Editing an antibody Fv against a bacterial arginyl-tRNA synthetase

The target is arginyl-tRNA synthetase from Bacillota, the enzyme that attaches arginine to its tRNA. The sequence used here may represent a single domain.

Target sequence: MDTKRTIAERIQTIVPELDQEQIVNLLEIPKNSDMGDLAFPAFSLARILRKAPQMIAADIAEKLDKTGFEKIEAVGPYINFFLDKKASLLMF

Starting Fv: VH: DVQLQESGPSLVKPSQTLSLTCSVTGDSITSDSWSWIRKFPGNRLEYMGFVSSFGVTNYNPSLKSRISITRDTSKNQYYLDLNSVTTEDTATYYCANSGLDYWGQGTLVTVSA VL: DIVLTQSPATLSVTPGNSVSLSCRASQSVDDLLHWYQQKSHESPRLLIKYADELNSGIPSRFSGSGSGTDFTLSINSVETEDFGMYFCQQSYGSVITFGGGTKLEIK

In silico complex, binder last:
């Protein structure tokens, strides 16, 4: 439940121009689980940050606090979030 | 103003590695993402990849096992290595910033036996 | 990959006339579509970013329009310095791609 809000808080620390509700609403569940448990599309940041979405995704994925995630990685314009398997098991 | 300049050999033999340098002045390479683009004979442009401000790389999948982009922050340079070249890699190679609004002048690399 | 199809491939025009160049995307790219000019022996020059935003230092006779899949670069009253190649480029997809180009030449 709070995973989306955790992601939103951490992204907002890097991009304070977005509010957390905007970030939560942009988070997606990828159809292919190989692409993570949640994904953030960097498209809406292109005009704000004046960069291609792919470059924005790469930088944010590198900067993000990864605590609680197995990994966070950029694939094209998306930031993909992989939940820690231990944390996932504890959640259920 | 940012200025970029490509350098490297103009002739590479098939199967060898094409290696180019982009020298950046007017900005630190750690403050932006930096791209390689090539233009084939016949005016076709191909985006090759970038290295981000934190050193993260992203490559065009069409080049994936052959391309490497690296940088040396102390020299304010970044590099292209393209392995196992063929005559189809003959092109003018450009370096550019993240916005693709500052480009080097380009360097023609011919792949020929 | 998102394919950008530019038409026409070649456009012959007398200086002083106005022209429009087309770029069509194989899928929506929202407004993440950009236009470049490249003259012989020069590097590409960014003209229009985000479909309709004129880049700094570009003459106001250049303008862009469109969104989604259909985009137009317009040149009002073509000048002799405008002849050369024009490319569109999208930054929406996972791979940045360019159009095949339109050659603008003197009639």
């Amino acid at each position: 439940m709070d995973t989306k809000r955790t992601i939103a808080e951490r992204i907002q620390t890097i991009v304070p121009e977005l509010d957390q509700e905007q970030i939560v609403n942009l988070l997606e569940i990828p159809k292919n689980s190989d692409m993570g448990d949640l994904a953030f599309p960097a498209f809406s940041l292109a005009r704000i940050l004046r960069k291609a979405p792919q470059m924005i995704a790469a930088d944010i994925a590198e900067k993000l606090d990864k605590t609680g995630f197995e990994k966070i990685e950029a694939v094209g314009p998306y930031i993909n979030f992989f939940l820690d398997k231990k944390a996932s098991l504890l959640m259920f | 103003d940012v200025q970029l300049q490509e350098s490297g050999p103009s002739l590479v033999k098939p199967s060898q590695t094409l290696s180019l340098t982009c020298s950046v002045t007017g900005d630190s390479i750690t403050s932006d993402s930096w791209s390689w683009i090539r233009k084939f004979p016949g005016n076709r442009l191909e985006y090759m990849g970038f290295v981000s401000s934190f050193g993260v790389t992203n490559y065009n999948p069409s080049l994936k096992s052959r391309i490497s982009i690296t940088r040396d922050t102390s020299k304010n340079q970044y590099y292209l290595d393209l392995n196992s070249v063929t005559t189809e890699d003959t092109a003018t190679y450009y370096c550019a910033n993240s916005g693709l609004d500052y480009w080097g002048q380009g360097t023609l690399v011919t792949v020929s036996a | 990959d998102i394919v950008l199809t530019q038409s026409p491939a070649t456009l012959s025009v007398t200086p002083g006339n106005s022209v429009s160049l087309s770029c069509r995307a194989s899928q929506s790219v929202d407004d993440l579509l950009h236009w470049y000019q490249q003259k012989s022996h020069e590097s590409p020059r960014l003209l229009i970013k985000y479909a309709d935003e004129l880049n700094s230092g570009i003459p106001s006779r250049f303008s862009g329009s469109g969104s989604g899949t259909d985009f137009t670069l317009s040149i009002n009253s073509v000048e002799t310095e405008d002849f050369g190649m024009y490319f569109c480029q999208q930054s929406y997809g996972s791979v940045i791609t360019f159009g095949g180009g339109t050659k603008l030449e003197i009639k």

The site is a largely helical surface running from target Phe43 to Lys63. On one side lie the basic Arg47 and Arg50, in the middle Ala52, Pro53, Gln54 and Met55, and on the other side the acidic Asp59 and Glu62. Binder residues are marked HC for the heavy chain or LC for the light, and are numbered sequentially along each chain, not by an antibody scheme. Nothing here is measured; every structure and outcome is a computed prediction.

In the starting model, the heavy chain covers target Met55 and the acidic side, mainly through CDR-H2. The light chain meets the arginines with acidic residues and hydrogen-bonds to target Gln54 through its CDR-L3 backbone. Each design is made from, and compared with, the best one so far, called the template.

1. Should HC S98R be made, recognition of the target is predicted to deteriorate. HC Ser98, in CDR-H3, rests against target Met55, and with arginine there the complex cannot be modelled reliably. A long, charged side chain is probably hard to accommodate beside this hydrophobic residue, and the template keeps serine.

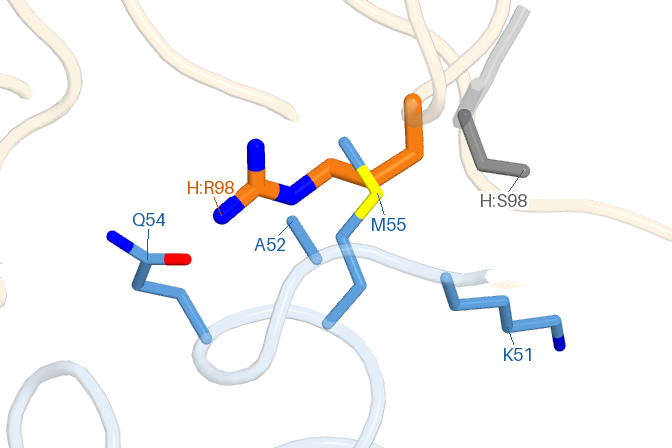
HC S98R is laid onto the earlier design's pose near target Lys51, Ala52, Gln54 and Met55, with the old side chain gray, the new one orange and target residues blue. Only one of the repeated predictions is pictured each time, with dashes for its possible hydrogen bonds; some don't hold up in repeat predictions, and the text doesn't count them.

2. It seems from the prediction that the HC F50I + LC I96T design binds less strongly than the template. HC Phe50, in CDR-H2, lies across target Gln54, Met55 and Ala58, whereas LC Ile96, in CDR-L3, only grazes Ala52 and Gln54. The design yields no dependable pose. Losing the broad aromatic face is a plausible cause, but the two edits are not tested separately, and neither is kept.

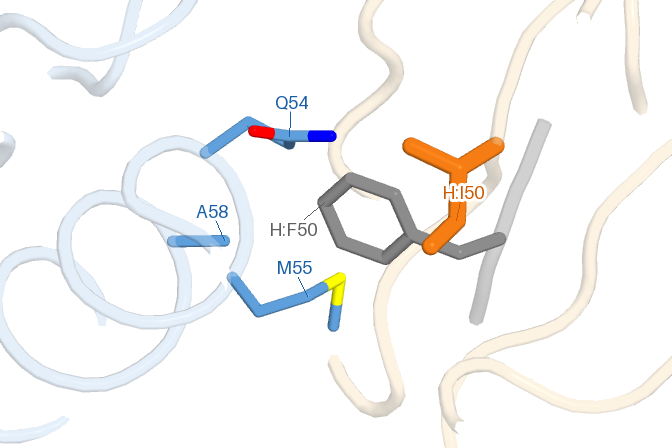
HC F50I is shown with target Gln54, Met55 and Ala58.

3. Under HC F54V, the computed affinity moves upward. In CDR-H2, valine touches the same target residues as phenylalanine did, Asp59, Glu62 and Lys63, so the contacts do not explain the gain. Perhaps a compact side chain sits more easily among these charged groups than a large nonpolar ring. This design becomes the template.

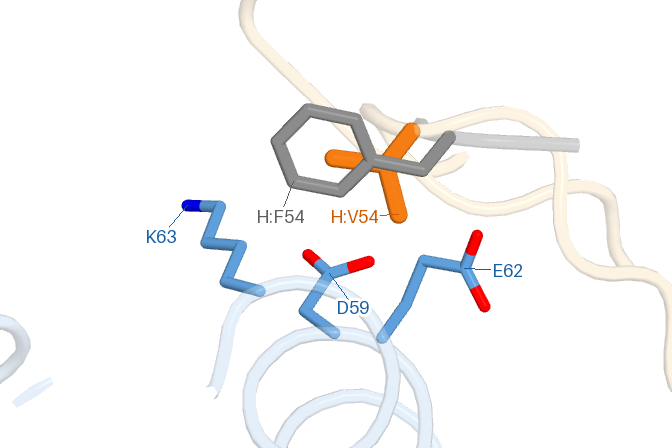
HC F54V is shown with target Asp59, Glu62 and Lys63.

4. The predicted outcome of LC L32F for engagement of the target is essentially no change. LC Leu32, in CDR-L1, contacts target Ala46 and Pro53; phenylalanine keeps Pro53 and trades Ala46 for Phe43. Elsewhere, LC Ser91 gains a backbone hydrogen bond to target Gln54, and LC Lys49 is no longer near the like charge of target Arg50. Against that, HC Val56 loses target Ala58, and LC Tyr50 loses its backbone hydrogen bond to target Arg47. These changes may simply cancel, and the template stays as it is.

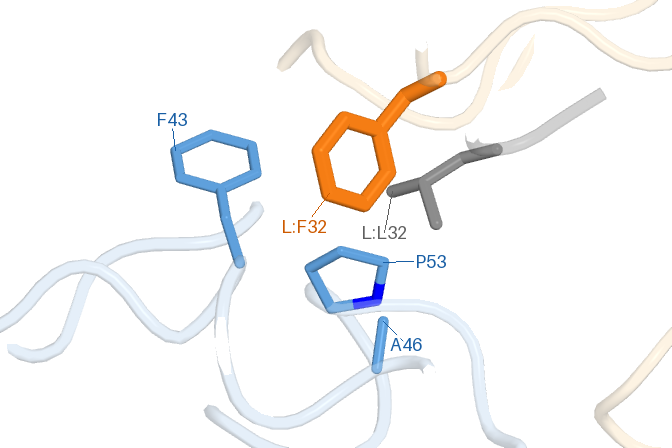
LC L32F is shown with target Phe43, Ala46 and Pro53.

5. Should HC S52L be made, recognition is expected to deteriorate sharply. HC Ser52, in CDR-H2, hydrogen-bonds to target Asp59. Leucine has no hydroxyl to offer and would bring hydrocarbon bulk up to a carboxylate, which may be why no convincing complex emerges. The edit is dropped.

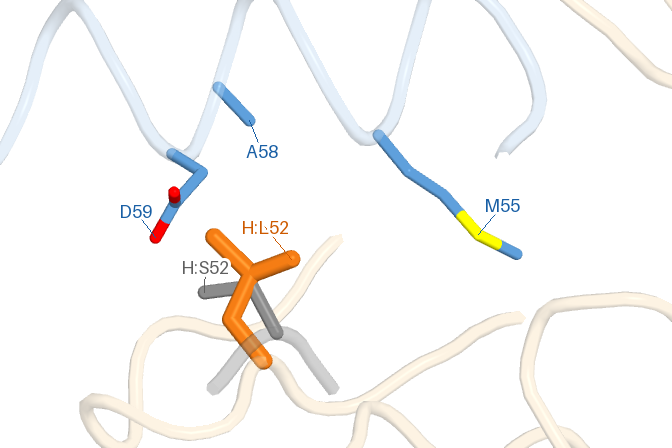
HC S52L is shown with target Met55, Ala58 and Asp59.

6. In the model, the LC Y50F design seems to bind more strongly than the template. This CDR-L2 ring still lies against target Ala46, Arg47 and Arg50, and the backbone hydrogen bond to Arg47 survives. What goes is the hydroxyl's bond to the backbone of Ala46. One reading is that this bond did not repay the cost of taking the hydroxyl out of water. The edit joins HC F54V in the template.

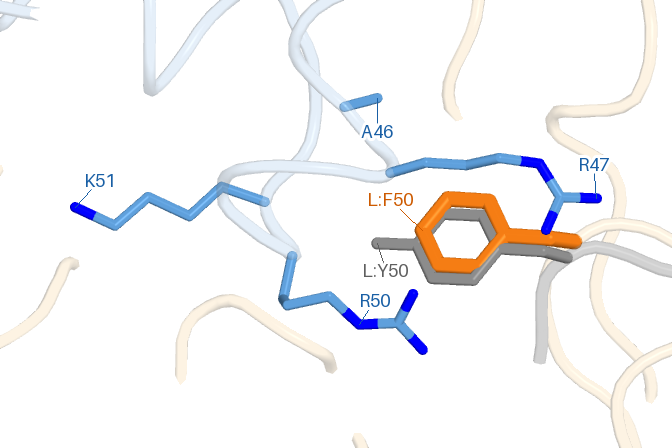
LC Y50F is shown with target Ala46, Arg47, Arg50 and Lys51.

7. Under LC S91N, predicted affinity moves steeply downward. LC Ser91, in CDR-L3, sits against target Ala52; asparagine retains that contact, reaches Pro53 and makes a backbone hydrogen bond to Gln54. Nothing in these contacts accounts for the loss, a reminder that touching more of the target need not help. The template is unchanged.

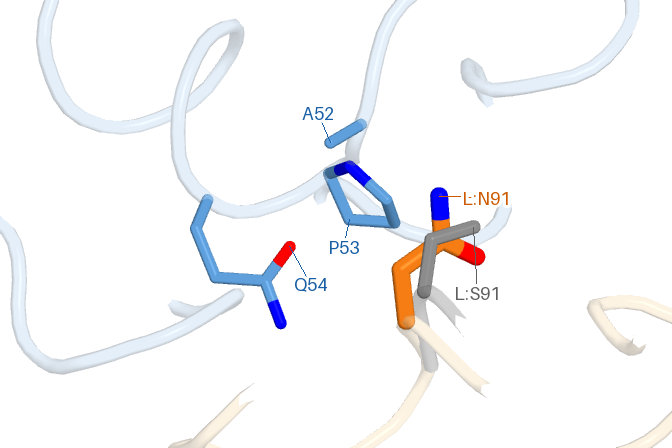
LC S91N is shown with target Ala52, Pro53 and Gln54.

8. The computed outcome of HC S98G for target engagement is about the same as for the template. Removing the serine side chain leaves only a glancing contact with target Met55, suggesting that serine's packing contributes little. The edit is not adopted from this design.

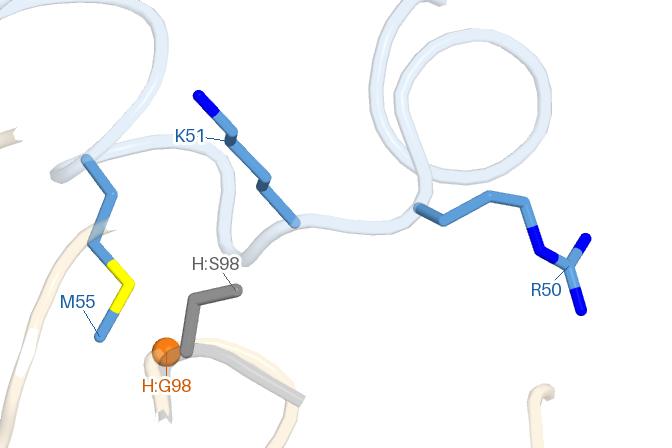
HC S98G is shown with target Arg50, Lys51 and Met55.

9. Should HC S52M be made, modelled recognition deteriorates badly. Methionine is more flexible than leucine but no better placed to replace serine's hydrogen bond to target Asp59, and again the binder cannot be positioned with confidence. Flexibility apparently does not make up for added bulk and a missing hydroxyl. Serine stays.

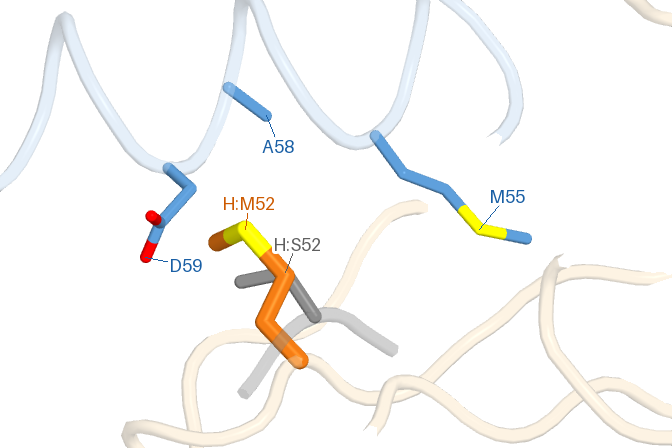
HC S52M is shown with target Met55, Ala58 and Asp59.

10. It seems that the HC S52D design, as computed, binds far less strongly than the template. The hydrogen bond to target Asp59 gives way to a close approach of negative charges, and repulsion is the likely problem. Nearby, HC Val54 loses target Lys63 and HC Val56 loses target Ala58, while the backbone bond to target Gln54 passes from LC Gly93 to LC Ser94. The edit is discarded.

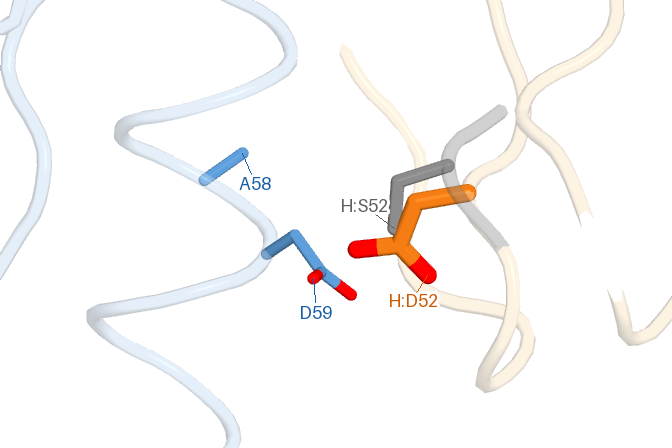
HC S52D is shown with target Ala58 and Asp59.

11. Under LC F50W, the expected affinity falls a long way. Tryptophan keeps the contacts with target Ala46 and Arg47 but loses Arg50, and the salt bridge from LC Asp52 to target Arg47 disappears. The larger ring may disturb how the arginines settle against CDR-L2. The template retains phenylalanine.

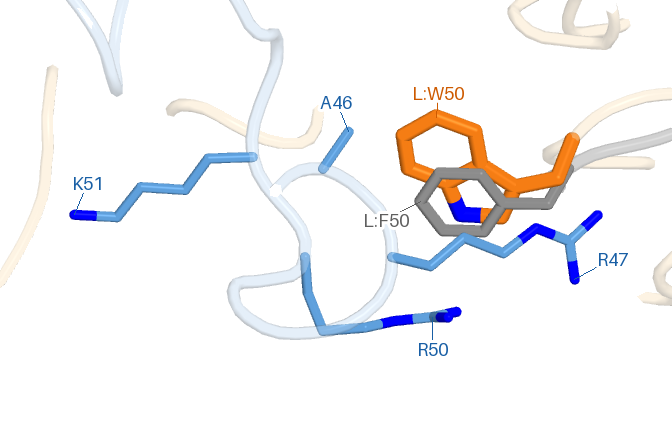
LC F50W is shown with target Ala46, Arg47, Arg50 and Lys51.

12. The outcome of HC S35M for engagement is a large predicted loss. HC Ser35, in CDR-H1, only brushes target Met55, and the methionine design gives no trustworthy pose to inspect. This position usually faces inward, near where the two variable domains meet, so a long side chain may find no room. The edit is left out.

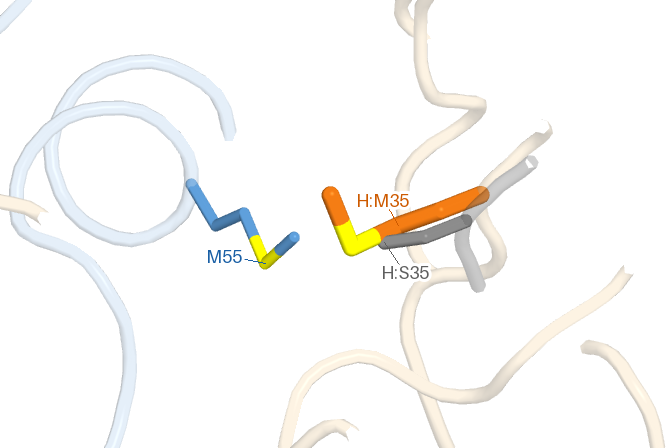
HC S35M is shown with target Met55.

13. Should LC L32I be made, recognition is predicted to weaken. Isoleucine holds on to target Pro53 but gives up leucine's contact with Ala46, although LC Ser91 gains a backbone hydrogen bond to target Gln54. Branching closer to the backbone may leave the side chain less able to cover this nonpolar patch. The edit is not carried forward.

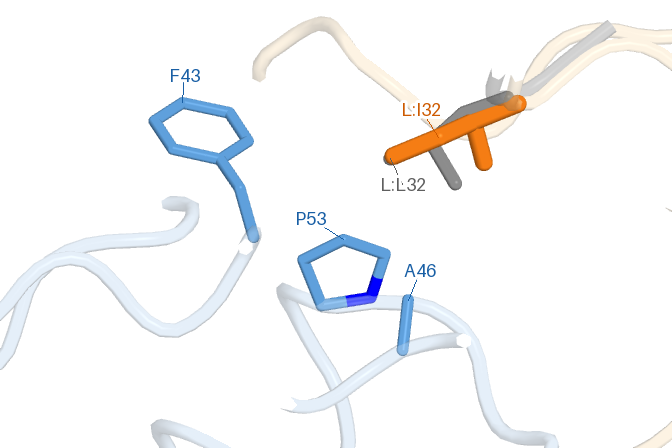
LC L32I is shown with target Phe43, Ala46 and Pro53.

14. It seems from the model that the HC S98G + LC S91D design binds more strongly than the template. HC Gly98 hardly reaches target Met55, and LC Asp91 rests on target Ala52 as serine did. Around target Gln54, HC Asn58 gains a hydrogen bond and LC Ser94 takes over the backbone bond from LC Gly93. Since HC S98G alone was neutral on this same template, the aspartate appears to matter, either by itself or together with the glycine. Its charge may suit the basic stretch beside target Ala52 in a way that asparagine cannot, though it forms no salt bridge. Both edits enter the template.

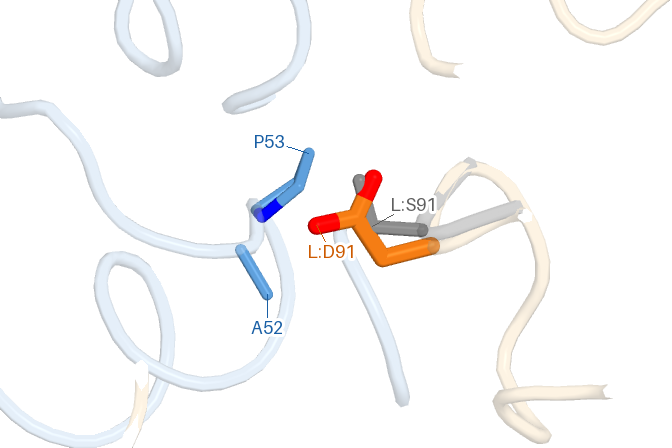
LC S91D is shown with target Ala52 and Pro53.

15. Under LC L32F, now made on the updated template, predicted affinity moves upward. Leucine here touches only target Pro53, whereas phenylalanine spans Phe43, Ala46 and Pro53. LC Asp91 also reaches target Pro53, and HC Ser53 adds a backbone hydrogen bond to target Asp59. In exchange, HC Asn58 loses its bond to target Gln54, and LC Phe50 loses both its backbone bond to target Arg47 and its contact with Arg50. The same edit was neutral in design 4, so the edits adopted since then probably let the ring cover the patch more fully. It is kept.

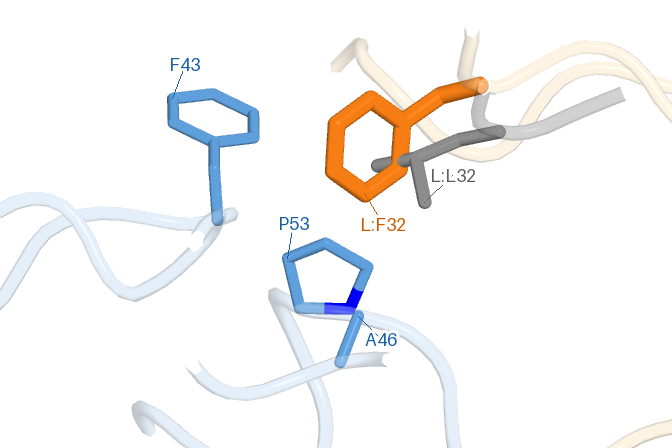
LC L32F is shown with target Phe43, Ala46 and Pro53.

Design 15 is the best overall, carrying HC F54V + HC S98G + LC L32F + LC Y50F + LC S91D. It is predicted to bind far better than the starting Fv, and its interface is modelled with confidence.

Final Fv: VH: DVQLQESGPSLVKPSQTLSLTCSVTGDSITSDSWSWIRKFPGNRLEYMGFVSSVGVTNYNPSLKSRISITRDTSKNQYYLDLNSVTTEDTATYYCANGGLDYWGQGTLVTVSA VL: DIVLTQSPATLSVTPGNSVSLSCRASQSVDDFLHWYQQKSHESPRLLIKFADELNSGIPSRFSGSGSGTDFTLSINSVETEDFGMYFCQQDYGSVITFGGGTKLEIK

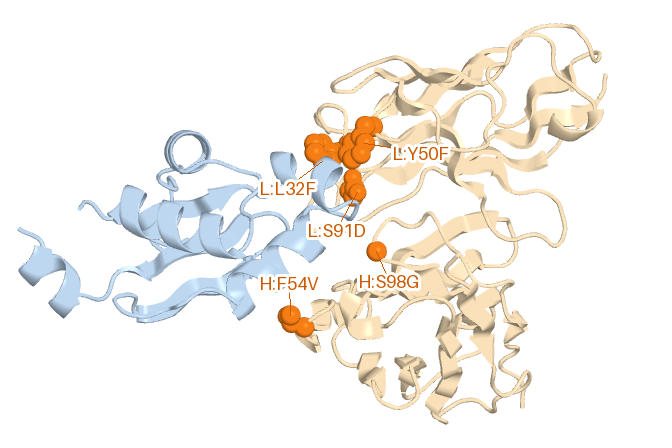
The whole final complex is shown with the target pale blue, the binder pale orange and the side chains that differ from the start as orange spheres.

For this target, the predictions favor aromatic rings over the nonpolar parts of the site: HC Phe50 over target Met55 and Ala58, and LC Phe32, in the context of the other edits, across target Phe43, Ala46 and Pro53. Against target Ala46 and Arg47, they prefer phenylalanine at LC 50 to either tyrosine or tryptophan. On the acidic side, they favor serine at HC 52, which joins HC Ser53 in hydrogen-bonding to target Asp59, and a compact valine at HC 54. They also favor aspartate at LC 91, at least alongside glycine at HC 98. In the final model, LC Asp31 and LC Glu53 pair with target Arg47, and the CDR-L3 backbone holds target Gln54.

The predictions argue against long side chains at HC 35 and HC 98 near target Met55, against nonpolar bulk or negative charge at HC 52, and against asparagine at LC 91 or isoleucine at LC 32.